# Redesigning a nanobody against a Photorhabdus molecular chaperone

Our target was a molecular chaperone from Photorhabdus, possibly a single domain of it: MRIIYINPTQTFELYAAGNIVMPTTHHPNFTIKNNGPAPIRAVNYWSSPFGDYNQYTFIEIQPGETKSLQRLPNPVYFYKVVVINLSGYQYAEAEVTELYPSPHPAL

Our starting nanobody, numbered sequentially along the chain, was this: EVQLVESGGGLVQAGESLRLSCAASGSLTNVQWVGWYRQPPGKQREGVAAIDKDGNLLYAESVKGRFAISKANAKNTVYLQMNSLRPEDTAVYYCKVRLIFGKYWGQGTQVTVSS

The predicted pose of the binder on its target:
């Protein structure tokens, strides 16, 4: 668990990983508790080696809420997660826990 | 902001070699990858070669064995050695840097390969 602070209008880089030769699913899910006062949005992106980042999904987390952002299920070359402060004037404090999903047990 | 300036393009005959350079206004050590794209006449821009932060190399199938990308971090410069050039390699060649937040393109350099 770690605590992050996001200033008004800031996009905070929470996670980024990847390389141009080997796609992987080995990226964490994130559980995010918003301690407020600003609402926040967490967004994840992926890309191919030569491509631009594509948004996969997002969650919006109001002050006092806890929500989870799931990684892509498919292998990707690049993966990132950002946290956006949705307020123009309030800061946001968030508690972040990362968890790597378990590998398939059939192996 | 990172500015990229390509050089080394020109007119050559088939079978000859050229070396392209891409000079960056800032450090290339923290980029996710840097690479070369090309846009042939009347076609979409396509990826040619890239080198990532870990030194991994990626080439388009059409250039494997003929082109070599390298990076000189001390000079903030990326190179594309182009050997055994063919008329179909005729294109504007662009340098690109990708960061976690943002991407930057050079202005392009023309490579023309005559038969």

Every structure and binding outcome here was predicted by computation, not measured.

## Round 1

We began with binder Leu57 to Ala, Leu58 to Asn and Phe101 to Pro. In CDR2, Leu57 grazed the target, while Leu58 lay against target Ile20, Pro49 and Phe50. In CDR3, Phe101 met target Thr11, Glu13 and Val82.

Against the starting sequence, the variant likely lost heavily on binding. No reliable pose emerged, though shedding hydrophobic surface from both loops may have hurt.

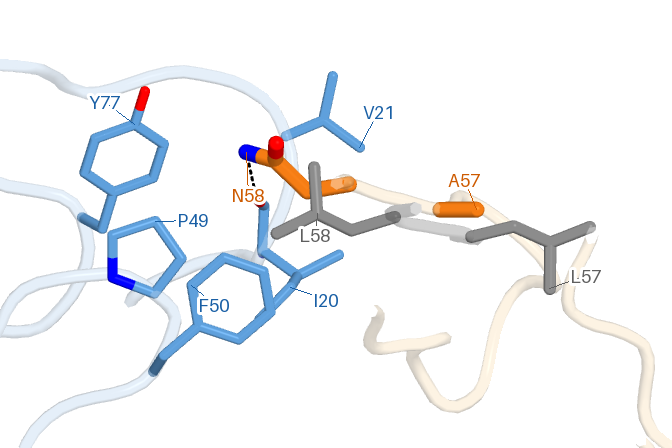
Leu58 to Asn and Leu57 to Ala near target Ile20, Pro49 and Phe50, with old side chains gray, new ones orange and target residues blue. Throughout, dashed lines are the polar contacts of just the one model drawn; the text counts only contacts that most of the models share.

## Round 2

Next came Gln32 to Asp, Trp33 to Glu and Arg98 to Leu. In CDR1, Gln32 hydrogen-bonded to target Tyr53, and Trp33 covered target Ile20, Phe50 and Phe78. In CDR3, Arg98 hydrogen-bonded to target Ser47 and Gly51.

In the model, this variant seemed to bind more strongly, and it became the parent sequence. Asp32 kept its hydrogen bond and added a salt bridge to target Lys80. Glu33 bonded to the target's Phe50 backbone, and Leu98 rested against target Asp52, Tyr53 and Phe78. Better charge pairing may have helped, but no change was tested alone.

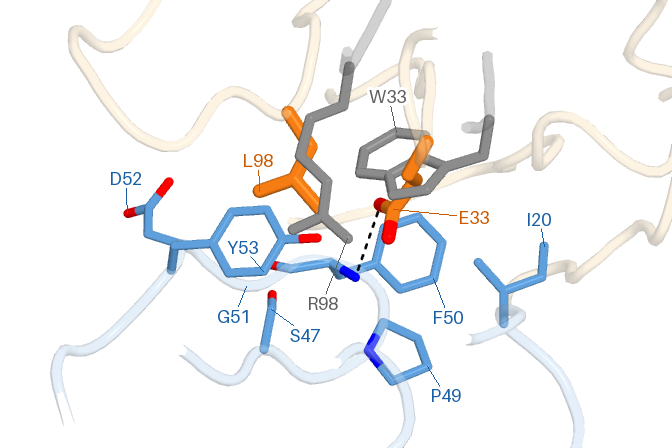
Arg98 to Leu and Trp33 to Glu near target Ile20, Phe50 and Tyr53.

## Round 3

Then we tried binder Asp52 to Glu, Leu57 to Val and Phe101 to Met. That CDR2 aspartate hydrogen-bonded to the target's Ile20 backbone, Leu57 was marginal, and Phe101 touched target Thr11.

The prediction showed a large loss in affinity. The pose was uncertain, but glutamate may have been too long for that backbone bond.

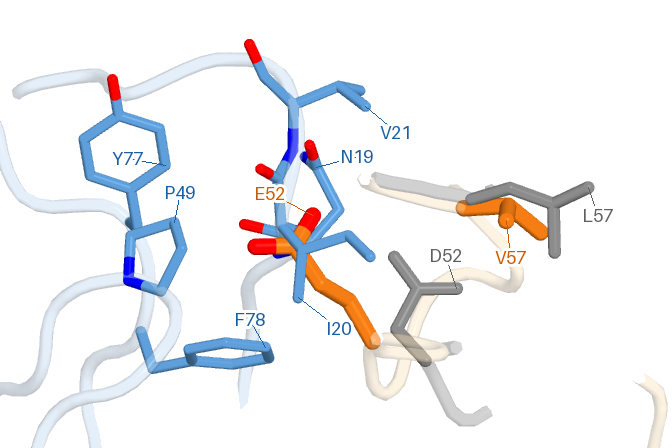
Binder Asp52 to Glu and Leu57 to Val near target Asn19 and Ile20.

## Round 4

Here the changes were Asp32 to Ala, Ala50 to Met and Ile100 to Tyr. Asp32 paired with target Lys80, Ala50 faced target Phe50, and Ile100 touched target Tyr45, Tyr53 and Lys80.

Against the parent sequence, these likely lost badly on binding. Without a dependable pose, the missing charge and crowding at target Phe50 remained only suspects.

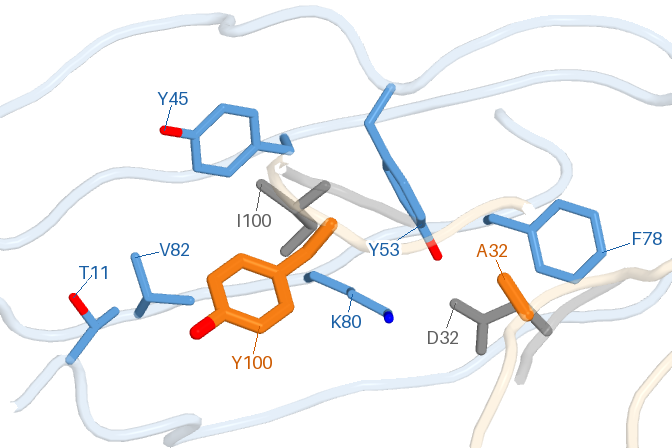
Ile100 to Tyr and Asp32 to Ala near target Tyr45, Tyr53 and Lys80.

## Round 5

Within CDR3, we made Ile100 to Phe, Phe101 to Leu and Gly102 to Ser. Ile100 lay by target Tyr45, Tyr53 and Lys80, Phe101 touched target Thr11, and Gly102 had no stable partner.

This variant seemed, by prediction, to bind about as strongly as the parent sequence, which we kept. Phe100 reached target Thr11, Glu13 and Val82 and made a backbone bond to target Lys80, while Leu101 took over the tyrosines. The two positions roughly traded places, perhaps explaining the tie.

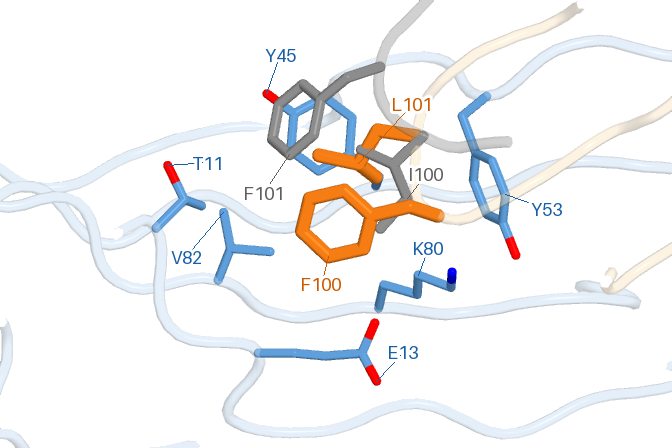
Ile100 to Phe and Phe101 to Leu near target Thr11, Tyr45 and Val82.

## Round 6

Next were Ile51 to Val, Leu99 to Phe and Phe101 to Ile. The first two only brushed target Ile20 and Tyr53, respectively, and Phe101 touched target Thr11.

The model showed roughly unchanged affinity, and the parent sequence stayed. Val51 and Phe99 remained marginal and Ile101 lost contact, suggesting these side chains contributed little here.

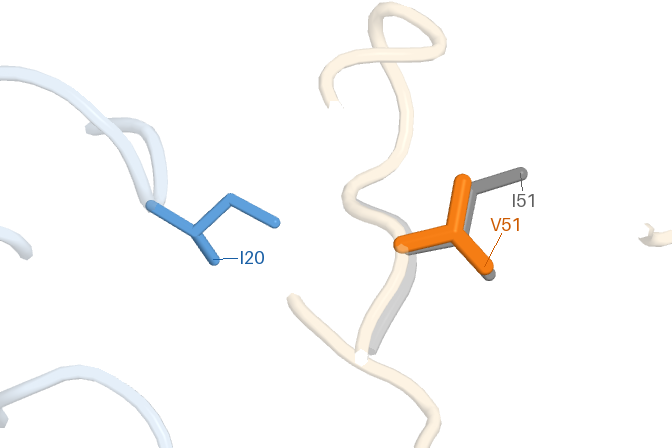
Ile51 to Val beside target Ile20.

## Round 7

We then made Asp32 to Asn, Leu58 to Gly and Lys96 to Met. Asp32 and Lys96 formed salt bridges with target Lys80 and Asp52, respectively, while Leu58 covered target Ile20, Pro49 and Phe50.

The combination likely lost by a wide margin on binding, and gave no trustworthy pose. Removing either charge, or the leucine's packing, could have been responsible.

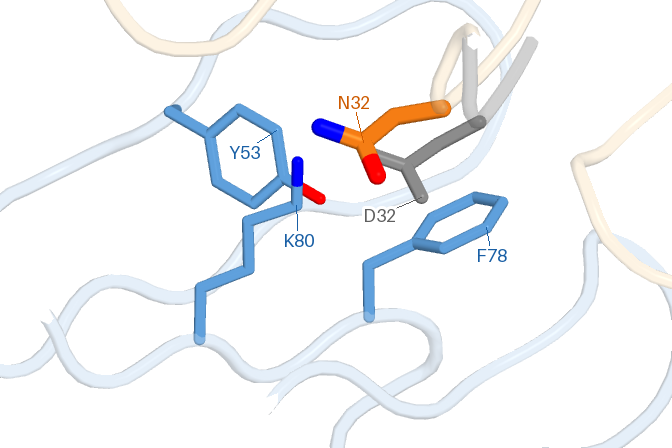
Asp32 to Asn near target Tyr53, Phe78 and Lys80.

## Round 8

This round brought Glu33 to Tyr, Lys96 to Val and Leu98 to Phe. Glu33 bonded to the target's Phe50 backbone, Lys96 held target Gly51 and Asp52, and Leu98 met target Asp52, Tyr53 and Phe78.

The modelled variant seemed to bind less strongly. Tyr33 preserved the backbone bond, but Val96 reached nothing and Phe98 shifted to target Phe50. The vanished salt bridge was one plausible cause.

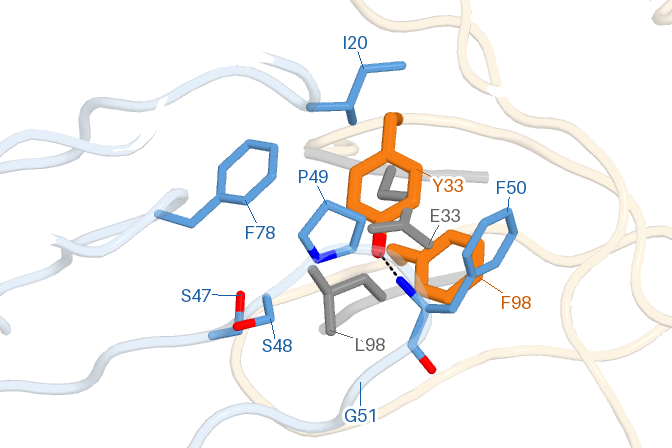
Glu33 to Tyr and Leu98 to Phe near target Ile20, Pro49 and Phe50.

## Round 9

Now came binder Asp52 to Ser, Leu58 to Phe and Lys96 to Arg. The aspartate bonded to the target's Ile20 backbone, Leu58 sat over target Pro49 and Phe50, and Lys96 paired with target Asp52.

Predicted affinity showed a steep drop. Phe58 and Arg96 kept their predecessors' contacts, but Ser52 disengaged. Binder Asp32 also lost its bond to target Tyr53 and approached the like-charged target Glu13, so a shifted pose may have been costly.

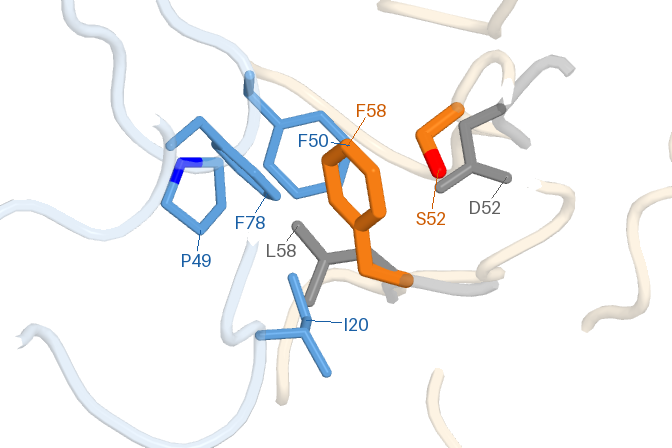
Leu58 to Phe and binder Asp52 to Ser near target Ile20, Pro49 and Phe50.

## Round 10

We moved to Glu33 to Val, Ala50 to Val and Ile100 to Glu. Glu33 and Ala50 both met target Phe50, and Ile100 touched target Tyr45, Tyr53 and Lys80.

Against the parent sequence, these likely lost on binding. Val50 added contact with target Ile20, but Val33 lacked the backbone bond and Glu100 sat near target Glu13. The lost bond and charge repulsion may both have mattered.

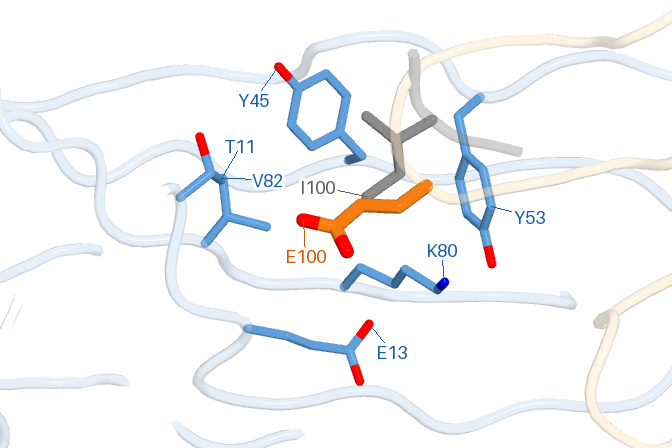
Ile100 to Glu near target Glu13, Lys80 and Val82.

## Round 11

Here we combined Ile100 to Phe, Phe101 to Leu and Lys103 to Ser. Ile100 lay by target Tyr45, Tyr53 and Lys80, Phe101 touched target Thr11, and Lys103 formed a salt bridge with target Asp52.

This variant seemed to bind more strongly in the prediction, and became the parent sequence. Phe100 settled as in round 5, Leu101 met target Tyr45, and Ser103 hydrogen-bonded to target Asp52. Only the serine's placement distinguished the two rounds, so either Ser103 helped or Ser102 had masked a gain. With binder Lys96 already pairing with that aspartate, another lysine was perhaps unnecessary.

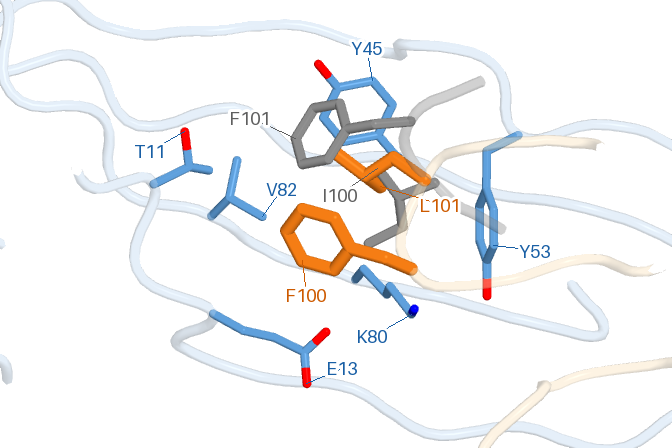
Ile100 to Phe and Phe101 to Leu near target Glu13, Tyr45 and Lys80.

## Round 12

Next came binder Asp52 to Ser, Leu57 to Ile and Ser103 to Pro. The aspartate bonded to the target's Ile20 backbone, Leu57 skimmed the target, and Ser103 bonded to target Asp52.

The model showed a loss in affinity. This time Ser52 kept the backbone bond, and Ile57 stayed marginal. Pro103 touched its partner without hydrogen-bonding, which, along with a stiffer loop, might explain the decline.

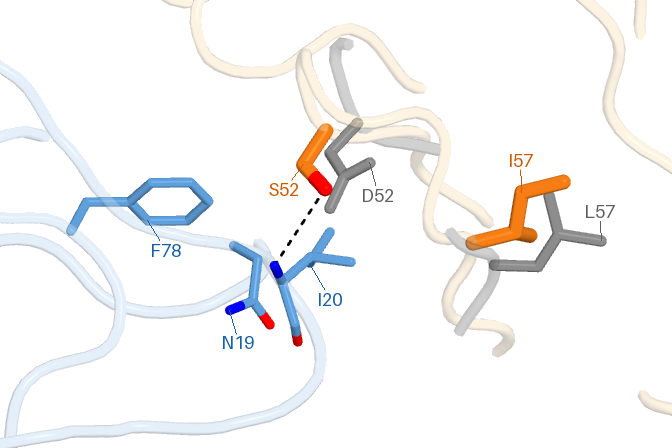
Binder Asp52 to Ser and Leu57 to Ile near target Asn19, Ile20 and Phe78.

## Round 13

We then tried Asp32 to Ser, binder Asp52 to Tyr and Ser103 to Leu. The original residues hydrogen-bonded to target Tyr53, Ile20 and Asp52, respectively, and Asp32 also paired with target Lys80.

These changes likely lost heavily on binding. No convincing pose formed, perhaps because several polar anchors were disturbed together.

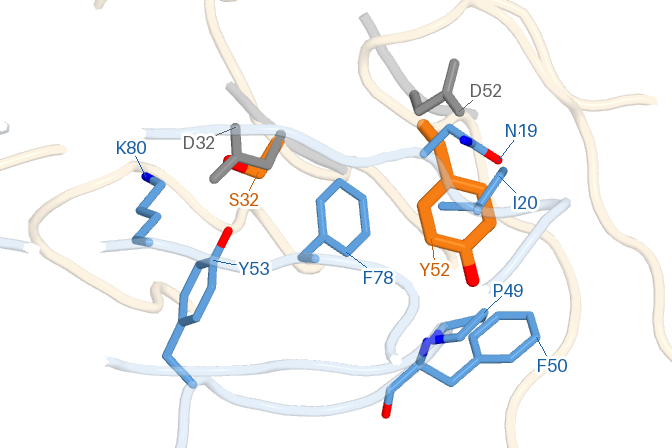
Asp32 to Ser and binder Asp52 to Tyr near target Ile20, Tyr53 and Lys80.

## Round 14

This time it was Glu33 to Gly, Asn56 to Gln and Leu57 to Gly. Glu33 bonded to the target's Phe50 backbone, while Asn56 rested on target Ile20 and Val21, which Leu57 only grazed.

By prediction, the variant seemed to bind far less strongly. Its pose was unresolved, though the glycines may have loosened both loops.

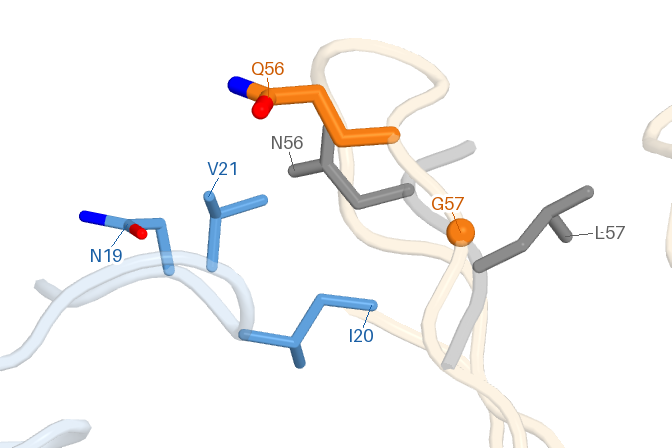
Asn56 to Gln and Leu57 to Gly near target Asn19, Ile20 and Val21.

## Round 15

Then came Glu33 to Leu, Leu58 to Asp and Phe100 to Leu. Glu33 and Leu58 both engaged target Ile20, Pro49 and Phe50, while Phe100 made its backbone bond to target Lys80.

Computed affinity showed a large loss. Leu33 and Leu100 lacked their predecessors' hydrogen bonds, and Asp58 touched only target Ile20. A charge probably suited that greasy patch poorly, though it was not tested alone.

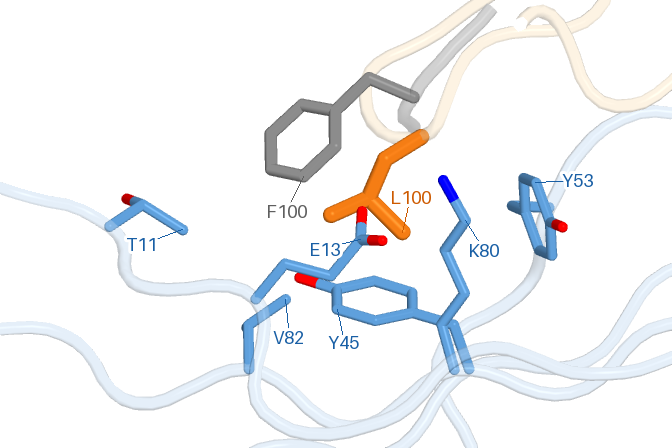
Phe100 to Leu near target Tyr45, Lys80 and Val82.

## Round 16

We next made Thr29 to Ala, Val34 to Ile and Phe100 to His. Neither CDR1 residue had a lasting target contact, whereas Phe100 covered target Thr11, Glu13 and Val82.

Against the parent sequence, which we retained, this likely tied on binding. His100 gave up that packing but kept the backbone bond to target Lys80, which binder Leu101 now also touched. The bond may have mattered more than the packing.

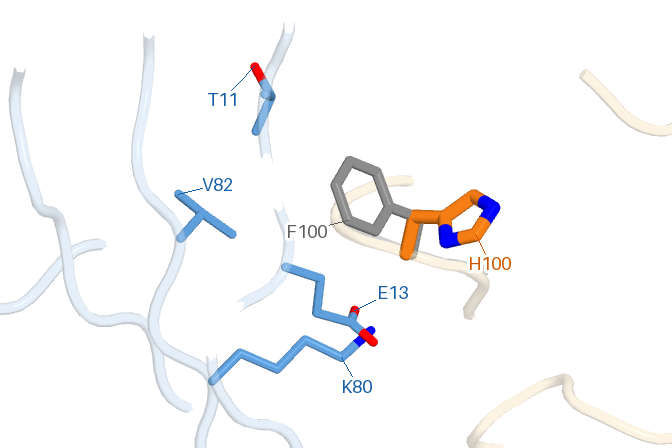
Phe100 to His near target Thr11, Lys80 and Val82.

## Round 17

Here we tried Leu57 to Ile, Leu98 to Phe and Leu101 to Gln. Leu57 was peripheral, Leu98 lay against target Asp52 and Tyr53, and Leu101 touched target Tyr45.

The modelled variant seemed to bind much less strongly. Phe98 again moved toward target Phe50, Gln101 disengaged, and binder Lys96 and Phe100 lost their bonds to target Gly51 and Lys80. The bulkier ring may have displaced CDR3.

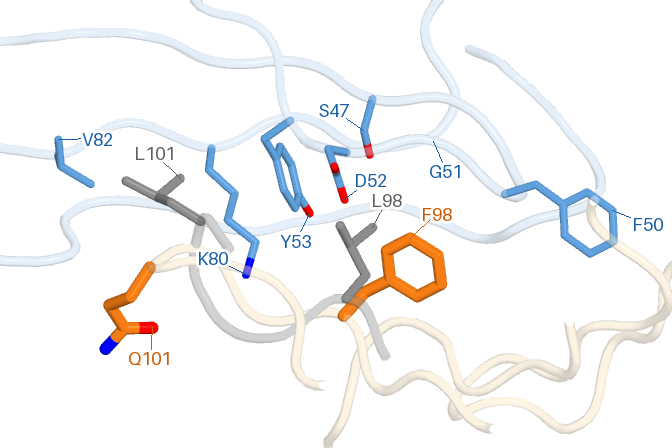
Leu98 to Phe and Leu101 to Gln near target Phe50, Gly51 and Tyr53.

## Round 18

This round combined Leu28 to Met, Thr29 to Ala and Phe100 to His. The CDR1 pair had no regular target partners, while Phe100 met target Thr11, Glu13, Val82 and Lys80.

Predicted affinity showed parity with the parent sequence, which stayed. His100 again preserved the backbone bond, and the CDR1 pair remained disengaged, supporting our reading of round 16.

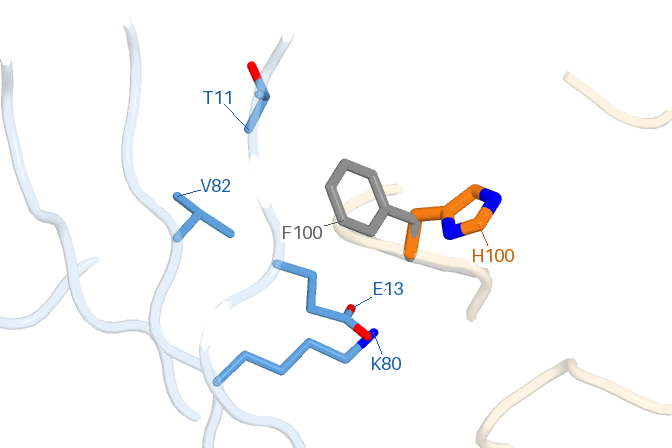
Phe100 to His near target Glu13, Lys80 and Val82.

## What the predictions favored

The best design came from round 11 and carried the changes from rounds 2 and 11. It had a confidently modelled interface and was predicted to bind far better than the start: EVQLVESGGGLVQAGESLRLSCAASGSLTNVDEVGWYRQPPGKQREGVAAIDKDGNLLYAESVKGRFAISKANAKNTVYLQMNSLRPEDTAVYYCKVLLFLGSYWGQGTQVTVSS

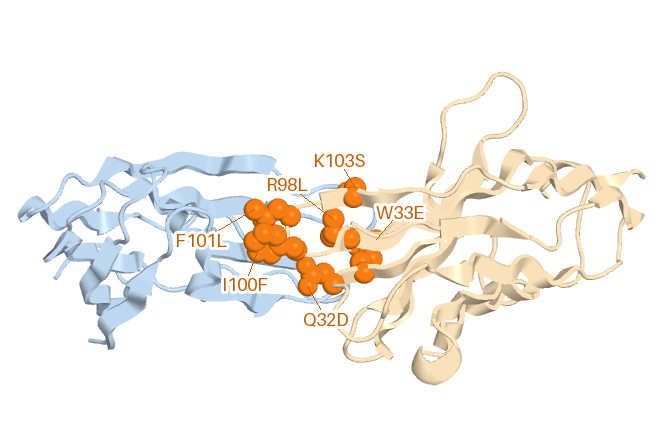
The final complex, with the target pale blue, the binder pale orange and side chains that differ from the start as orange spheres.

Because changes came in groups, these lessons were inferences. The predictions favored complementary charges: binder Asp32 against target Lys80, and binder Lys96 against target Asp52, with a small polar Ser103 alongside.

Around target Ile20, Pro49 and Phe50, they favored hydrophobic Leu58 and compact Ala50, with binder Asn56 resting on target Ile20 and Val21. Binder Glu33, framework Tyr37 and Asp52 supplied hydrogen bonds to the target's backbone there.

In CDR3, they favored leucines at 98 and 101, against target Tyr53 and Tyr45, and phenylalanine or histidine at 100, preserving the backbone bond to target Lys80. Binder positions 28, 29, 34, 51 and 99 tolerated the substitutions tried.

The predictions argued against removing the charge at binder position 32 or 96, making 58 polar or tiny, placing phenylalanine at 98, or bringing an acidic side chain near target Glu13.